The target is the tellurite resistance protein TerB from Myxococcota. Its site is a largely helical surface, with a hydrophobic patch bordered by charged residues and a loop near the N-terminus.

Target sequence: MDRRRSIHVMANNNDSGLRPQEVEVFARGLWYLATIDGEAEAREQALIREFLDEANSDLKWEEVTRGDFAPIEAATVLETTFLRRIFMKVAVALVHADGVYTDNERTAIGEFADVFGMSNADFGVIEQEGKRVGLATE

Starting binder, a nanobody: QVQLVESGGGLVQPGRSLRLSCAASGYTIRGSIMAWYRQAPGKQRELVASIFFFGFTEYADSVKGRFTISRDNGKNTVYLQMNSLKPEDTAVYYCNVGDGEYWGQGTQVTVSS

Predicted complex (target, then binder):
């Protein structure tokens, strides 16, 4: 790694390391999952808003909730295995936040795994890891 | 200005443990993607572990089950607990934030008899 000399460069103090387009796709993908069974639960909406706040995003809620999103759009923007795995873990944690993980939500998360090219074994591991995160327990 | 300072490296025998620390200043680590990379002599730098939103983690296959990344937002510090160390873990370990935007100077870990 040849970046030691460049620690002095400042883009901003709260950069999440995601590009704006990646933050948008993350938020919209999570919204897609939160609304798969109808209206998003208040907890799910709050988690998406917390994500945007942690990412230091100025993305408008109206853009997040626009209803023309499809999982393939996530694969177009999240190009690395690393980002795709992060999205999947956050997605599983989101749908567990209210203590109920429905078959519709599992199917919808599976659509993301499919467009990301993830094996069933990898998806199973991510699903177990996402369940272990304590977002549902507060 | 952003600074990342790694510490906790050293020389240890195989099977022992080390805990690396990365203290950040000028940058708030809450909500950031934080990672540990390592580089052995003559090899490319490789991702070892990362921690991201809501405390989710990722690990390289070679360290999974042995290493644990964690974060203390109150101390603005990220850690790497390295258990069951092997000679193959010998490398300079680097802390990274912001998808490669900021790097520390590195700390040497040597695992040898």

Both chains are numbered sequentially, with no antibody scheme. Every structure here, and every gain, loss or neutral effect, is computed rather than measured.

The starting design is our first baseline. Its CDR2 lays Phe52, Phe53, Phe54 and Phe56 against the patch, while its Arg30, Glu58 and Lys64 form salt bridges around the rim.

We begin with p.Tyr27Lys, in CDR1, where the tyrosine only grazes the target's Asp15. In this variant, the predicted bond with the target is about as strong as in the baseline. In a shifted pose, the lysine pairs with Asp15 and hydrogen-bonds to the backbone of the target's Asn13 and Asp15. Such exposed polar contacts may barely repay the water they displace. Tyr27 stays.

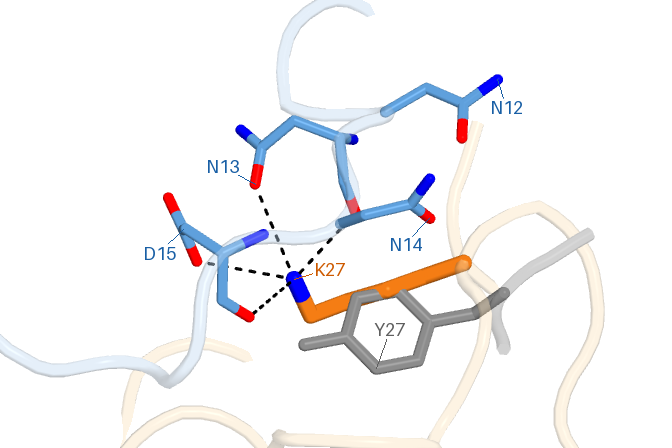
The p.Tyr27Lys swap beside the target's Asn13 and Asp15, with the old side chain gray, the new one orange and target residues blue. Only one of the repeated predictions is pictured each time, with dashes for its possible hydrogen bonds; some don't hold up in repeat predictions, and the text doesn't count them.

The swap p.Phe56Thr replaces a CDR2 ring that rests on the target's Lys89, Val90, Ala93 and Val133. The computed outcome, against the baseline, is a wash. Threonine keeps only Lys89 and Val90, but the binder moves, bringing its Phe52 onto the target's Phe26 and its Phe54 onto the target's Leu47. That may make up the difference, and the baseline is unchanged.

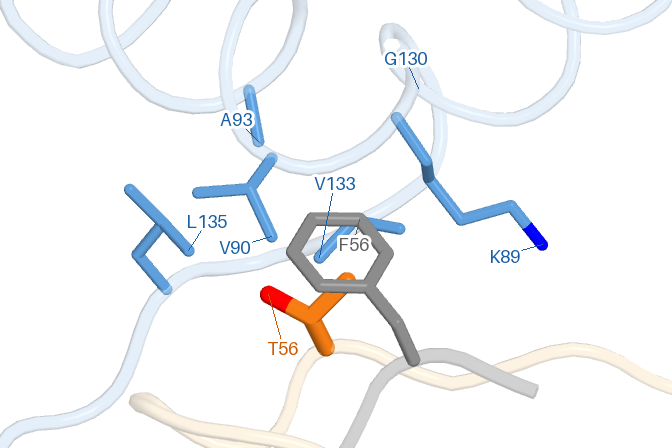
The p.Phe56Thr swap with the target's Lys89, Val90, Ala93 and Val133.

In p.Phe56Gln + p.Glu101Ala, the same ring goes, along with a CDR3 glutamate that brushes the target's Ala11. Predicted affinity is diminished. No reliable pose emerges, and this variant alone cannot tell us which swap is responsible. Neither is kept.

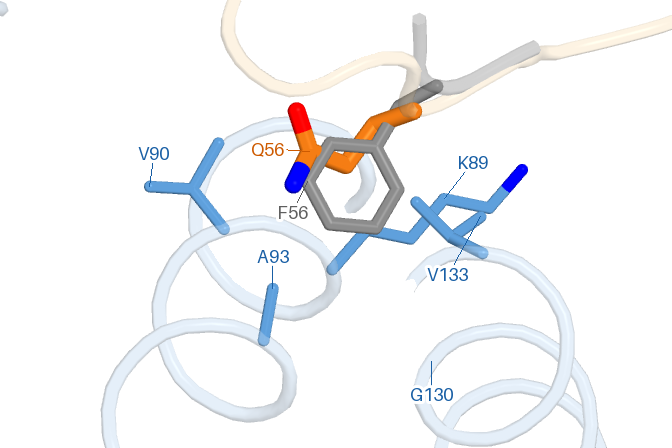
The p.Phe56Gln swap with the target's Lys89, Val90, Ala93 and Val133.

Back in CDR1, p.Ser32Lys changes a serine in slight contact with the target's Asp15 and Ser16. Modelled affinity hardly moves. The lysine lies against both and hydrogen-bonds to the Asp15 backbone, while the shifted binder sets its Glu58 against the target's Lys89. These contacts apparently add little, and Ser32 stays.

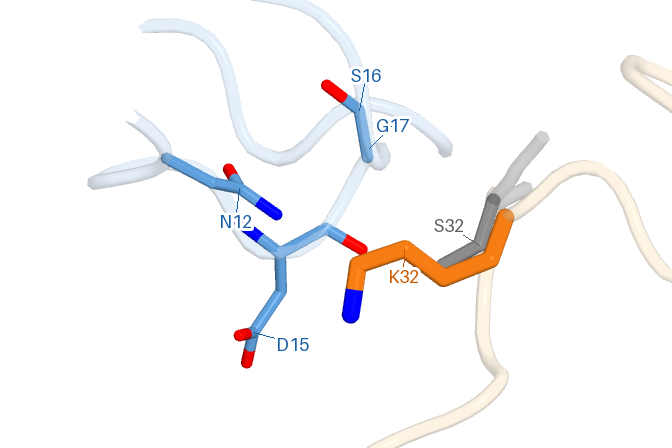
The p.Ser32Lys swap with the target's Asp15 and Ser16.

With p.Phe56Arg, we return to the ring on the target's Lys89, Val90, Ala93 and Val133. Predicted binding is worse, and the model cannot place the binder with confidence. A long, charged side chain probably suits this greasy spot poorly, especially beside Lys89. The swap is dropped.

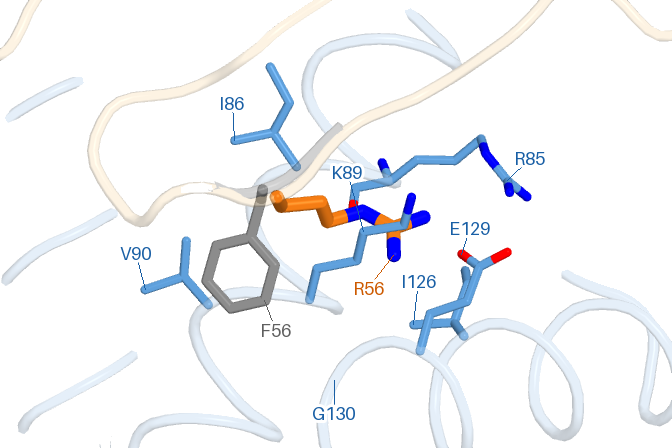
The p.Phe56Arg variant laid onto the earlier design's pose, near the target's Arg85, Lys89, Val90 and Glu129.

Now p.Phe56Gln replaces that ring on its own. The modelled bond is weaker than in the baseline, again without a dependable pose. So the glutamine is enough to cause a loss without p.Glu101Ala, perhaps because its amide finds no partners among the target's valines and alanine. Phe56 remains.

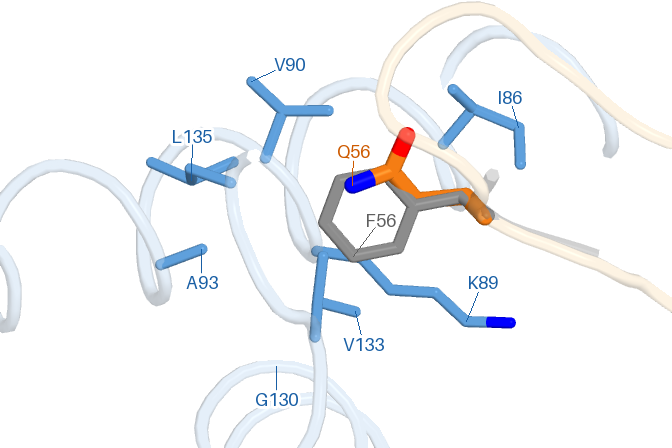
The p.Phe56Gln swap with the target's Ile86, Lys89, Val90, Ala93 and Val133.

In p.Phe54Leu + p.Glu101Lys, the CDR2 phenylalanine starts against the target's Glu50, Phe51, Val90 and Leu135, and the glutamate skims its Ala11. The predicted outcome is a gain. In the new pose, Leu54 nestles against the target's Leu47, Glu50 and Phe51, with a backbone hydrogen bond to its Glu54. The binder's Arg30 adds a hydrogen bond to the target's Asp53 backbone and leans on Glu54, while Lys101 only grazes the target's Asn13. Leucine may fit better, or the charge reversal may suit this acidic protein; the two cannot be separated. Both enter the new baseline.

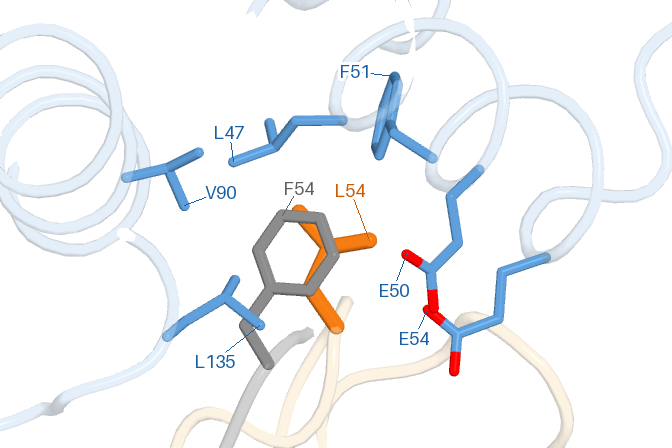
The p.Phe54Leu swap with the target's Leu47, Glu50, Phe51 and Glu54.

On this background, p.Phe56Ile replaces a ring now touching the target's Val90, Ala93 and Val133. Computed affinity is retained. Isoleucine covers the target's Ile86, Lys89, Val90 and Val133, although the shifted binder's Leu54 leaves the target's Leu47. With the threonine result, this suggests that a compact, branched side chain can stand in for the ring. The baseline keeps Phe56.

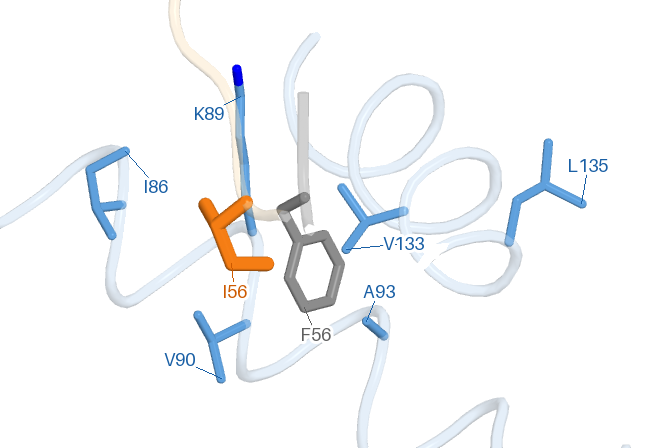
The p.Phe56Ile swap with the target's Ile86, Lys89, Val90 and Val133.

The CDR1 swap p.Thr28Val removes the hydroxyl from a residue at the fringe of the target's Asp15. Predicted affinity stays level. The pose adjusts, but valine only skims the target's Asn12, Asn14 and Asp15, so probably little is at stake in this side chain. Thr28 stays.

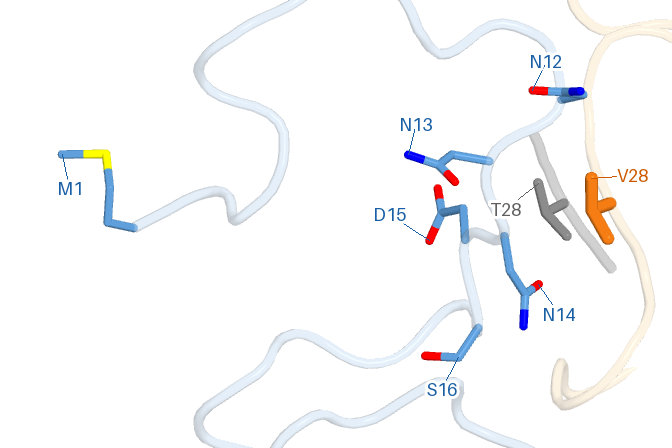
The p.Thr28Val swap with the target's Asn12, Asn14 and Asp15.

The pair p.Arg30Trp + p.Ile33Asn also lies in CDR1. Arg30 forms a salt bridge with the target's Asp53, rests on its Glu54 and hydrogen-bonds to both backbones, while Ile33 sits on the target's Phe82 and Ile86. Modelled binding is far worse, with no credible pose. Losing the charge pair or putting an amide on hydrophobic surface could each be costly, and we cannot apportion the loss. Both are discarded.

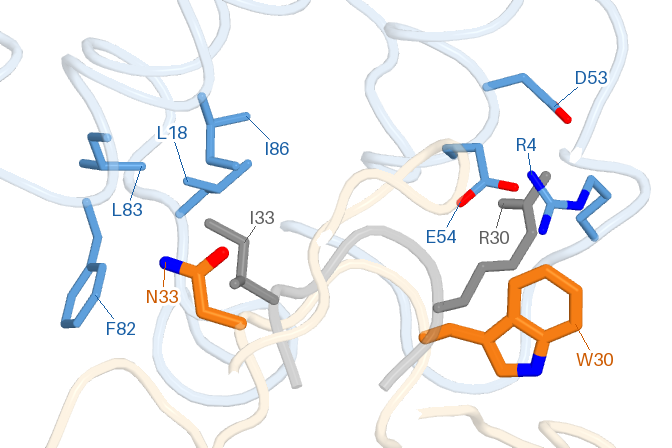
The p.Arg30Trp + p.Ile33Asn swaps with the target's Asp53, Glu54, Phe82 and Ile86.

With p.Gly31Pro, a CDR1 glycine that scarcely reaches the target's Glu54 becomes a rigid residue. The predicted bond is about as strong as in the baseline. The pose shifts, but proline makes the same glancing contact, so the loop seems to tolerate the constraint without profiting. Gly31 stays.

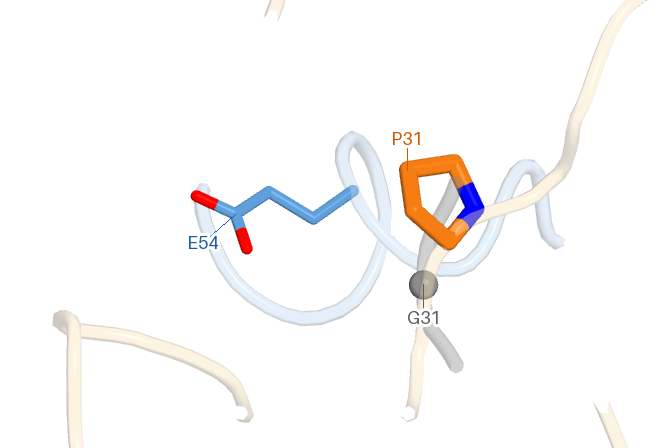
The p.Gly31Pro swap with the target's Glu54.

In CDR2, p.Glu58Asp shortens an acid that bridges the target's Arg85 and Lys89, lies against Lys89, and sits near the like-charged Glu129. The computed outcome is a gain. Aspartate keeps the same contacts, so they do not explain it. Elsewhere, the binder's Ile33, Leu47 and Phe53 pick up the target's Leu18, Phe82 and Phe26, respectively, while its Arg30 loses the hydrogen bond to the Asp53 backbone. The shorter side chain may let the hydrophobic surfaces settle closer. Asp58 joins the baseline.

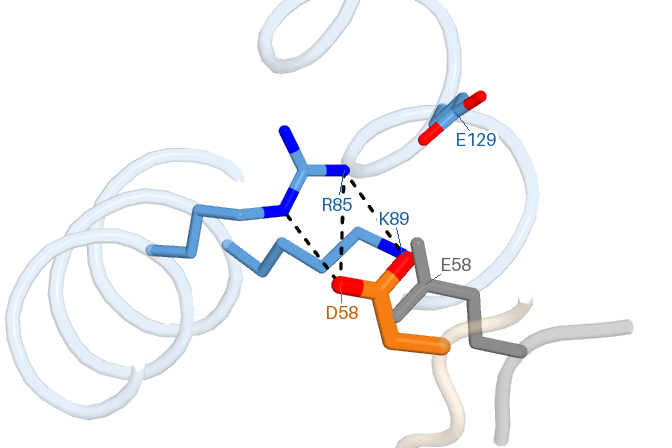
The p.Glu58Asp swap with the target's Arg85, Lys89 and Glu129.

The swap p.Leu54Asp changes the leucine set against the target's Leu47, Glu50 and Phe51, with its backbone hydrogen bond to Glu54. Predicted affinity is sharply diminished, and no trustworthy pose is found. Aspartate probably forfeits the packing while forcing a negative charge between two target glutamates. Leu54 stays.

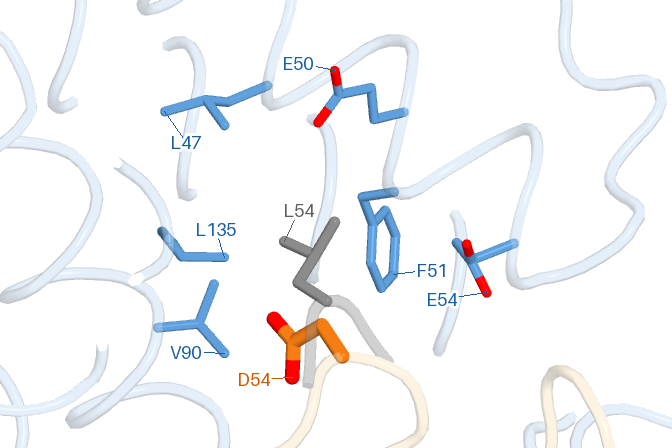
The p.Leu54Asp swap with the target's Leu47, Glu50, Phe51 and Glu54.

In CDR3, p.Asp99Arg reverses the charge of a residue with no consistent target contact. Modelled affinity moves upward. Arginine forms a salt bridge with the target's Glu22, hydrogen-bonds to its Gly17 backbone and lies along its Phe82 and Leu83. Its reach and charge likely outweigh the nearness of the target's Arg19. The binder's Tyr27 and Thr28 also engage the target's Asn13, and its Phe56 regains Lys89, though its Ile33 lets go of Ile86. Arg99 is carried forward.

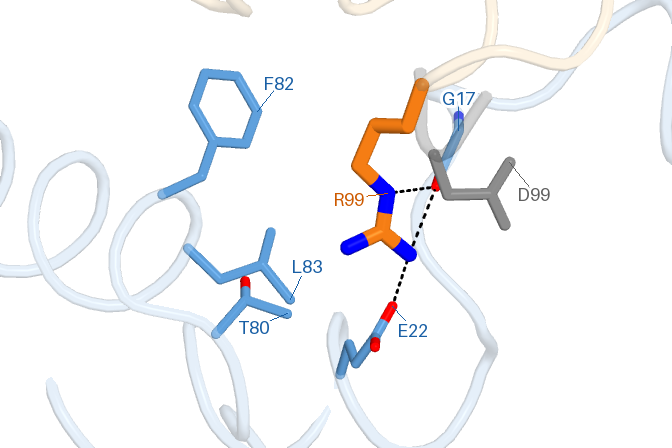
The p.Asp99Arg swap with the target's Gly17, Glu22, Phe82 and Leu83.

The swap p.Phe53Trp enlarges a CDR2 ring surrounded by the target's Leu18, Phe26, Phe51, Ile86 and Val90. Predicted binding is worse. Tryptophan keeps these neighbours except Val90, and the binder's Thr28 loses its backbone hydrogen bond with the target's Asn13. The indole may be too bulky to seat as phenylalanine does, and Phe53 stays.

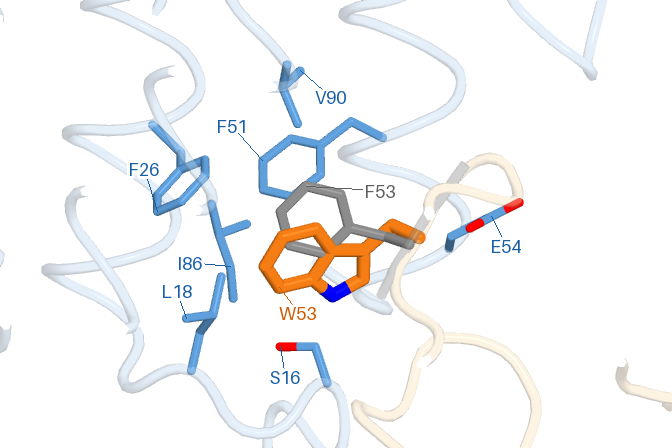
The p.Phe53Trp swap with the target's Leu18, Phe26, Phe51, Ile86 and Val90.

The best design overall is p.Phe54Leu + p.Glu58Asp + p.Asp99Arg + p.Glu101Lys. Its predicted binding is far better than at the start, with moderate confidence in the modelled interface.

Final sequence: QVQLVESGGGLVQPGRSLRLSCAASGYTIRGSIMAWYRQAPGKQRELVASIFFLGFTDYADSVKGRFTISRDNGKNTVYLQMNSLKPEDTAVYYCNVGRGKYWGQGTQVTVSS

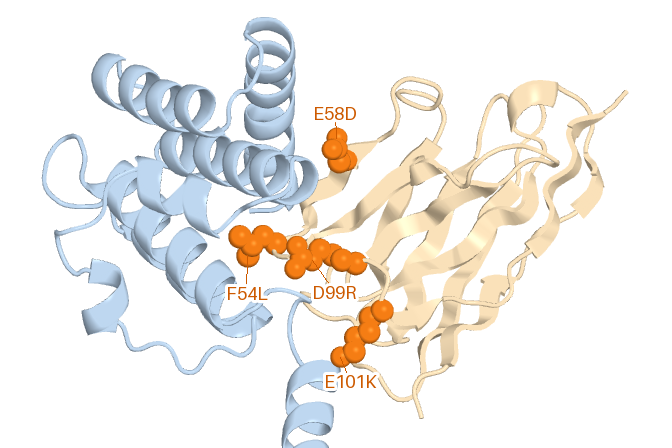
The final complex, with the target pale blue, the binder pale orange and the side chains that differ from the start as orange spheres.

For this target, the predictions favor a well-fitted hydrophobic centre in CDR2. That means phenylalanine rather than tryptophan at binder position 53, a nonpolar residue such as leucine at 54, and phenylalanine or a compact, branched residue at 56. Around it, they favor complementary charges: a short acid at 58 facing the target's Arg85 and Lys89, and arginine at 99 reaching its Glu22. The binder's Arg30 and Ile33 are best kept, though they were only changed together, and its Lys101 has no separately demonstrated benefit. The swaps tried at binder positions 27, 28, 31 and 32 offer little. The predictions argue against glutamine or arginine at 56 and, most strongly among single swaps, aspartate at 54.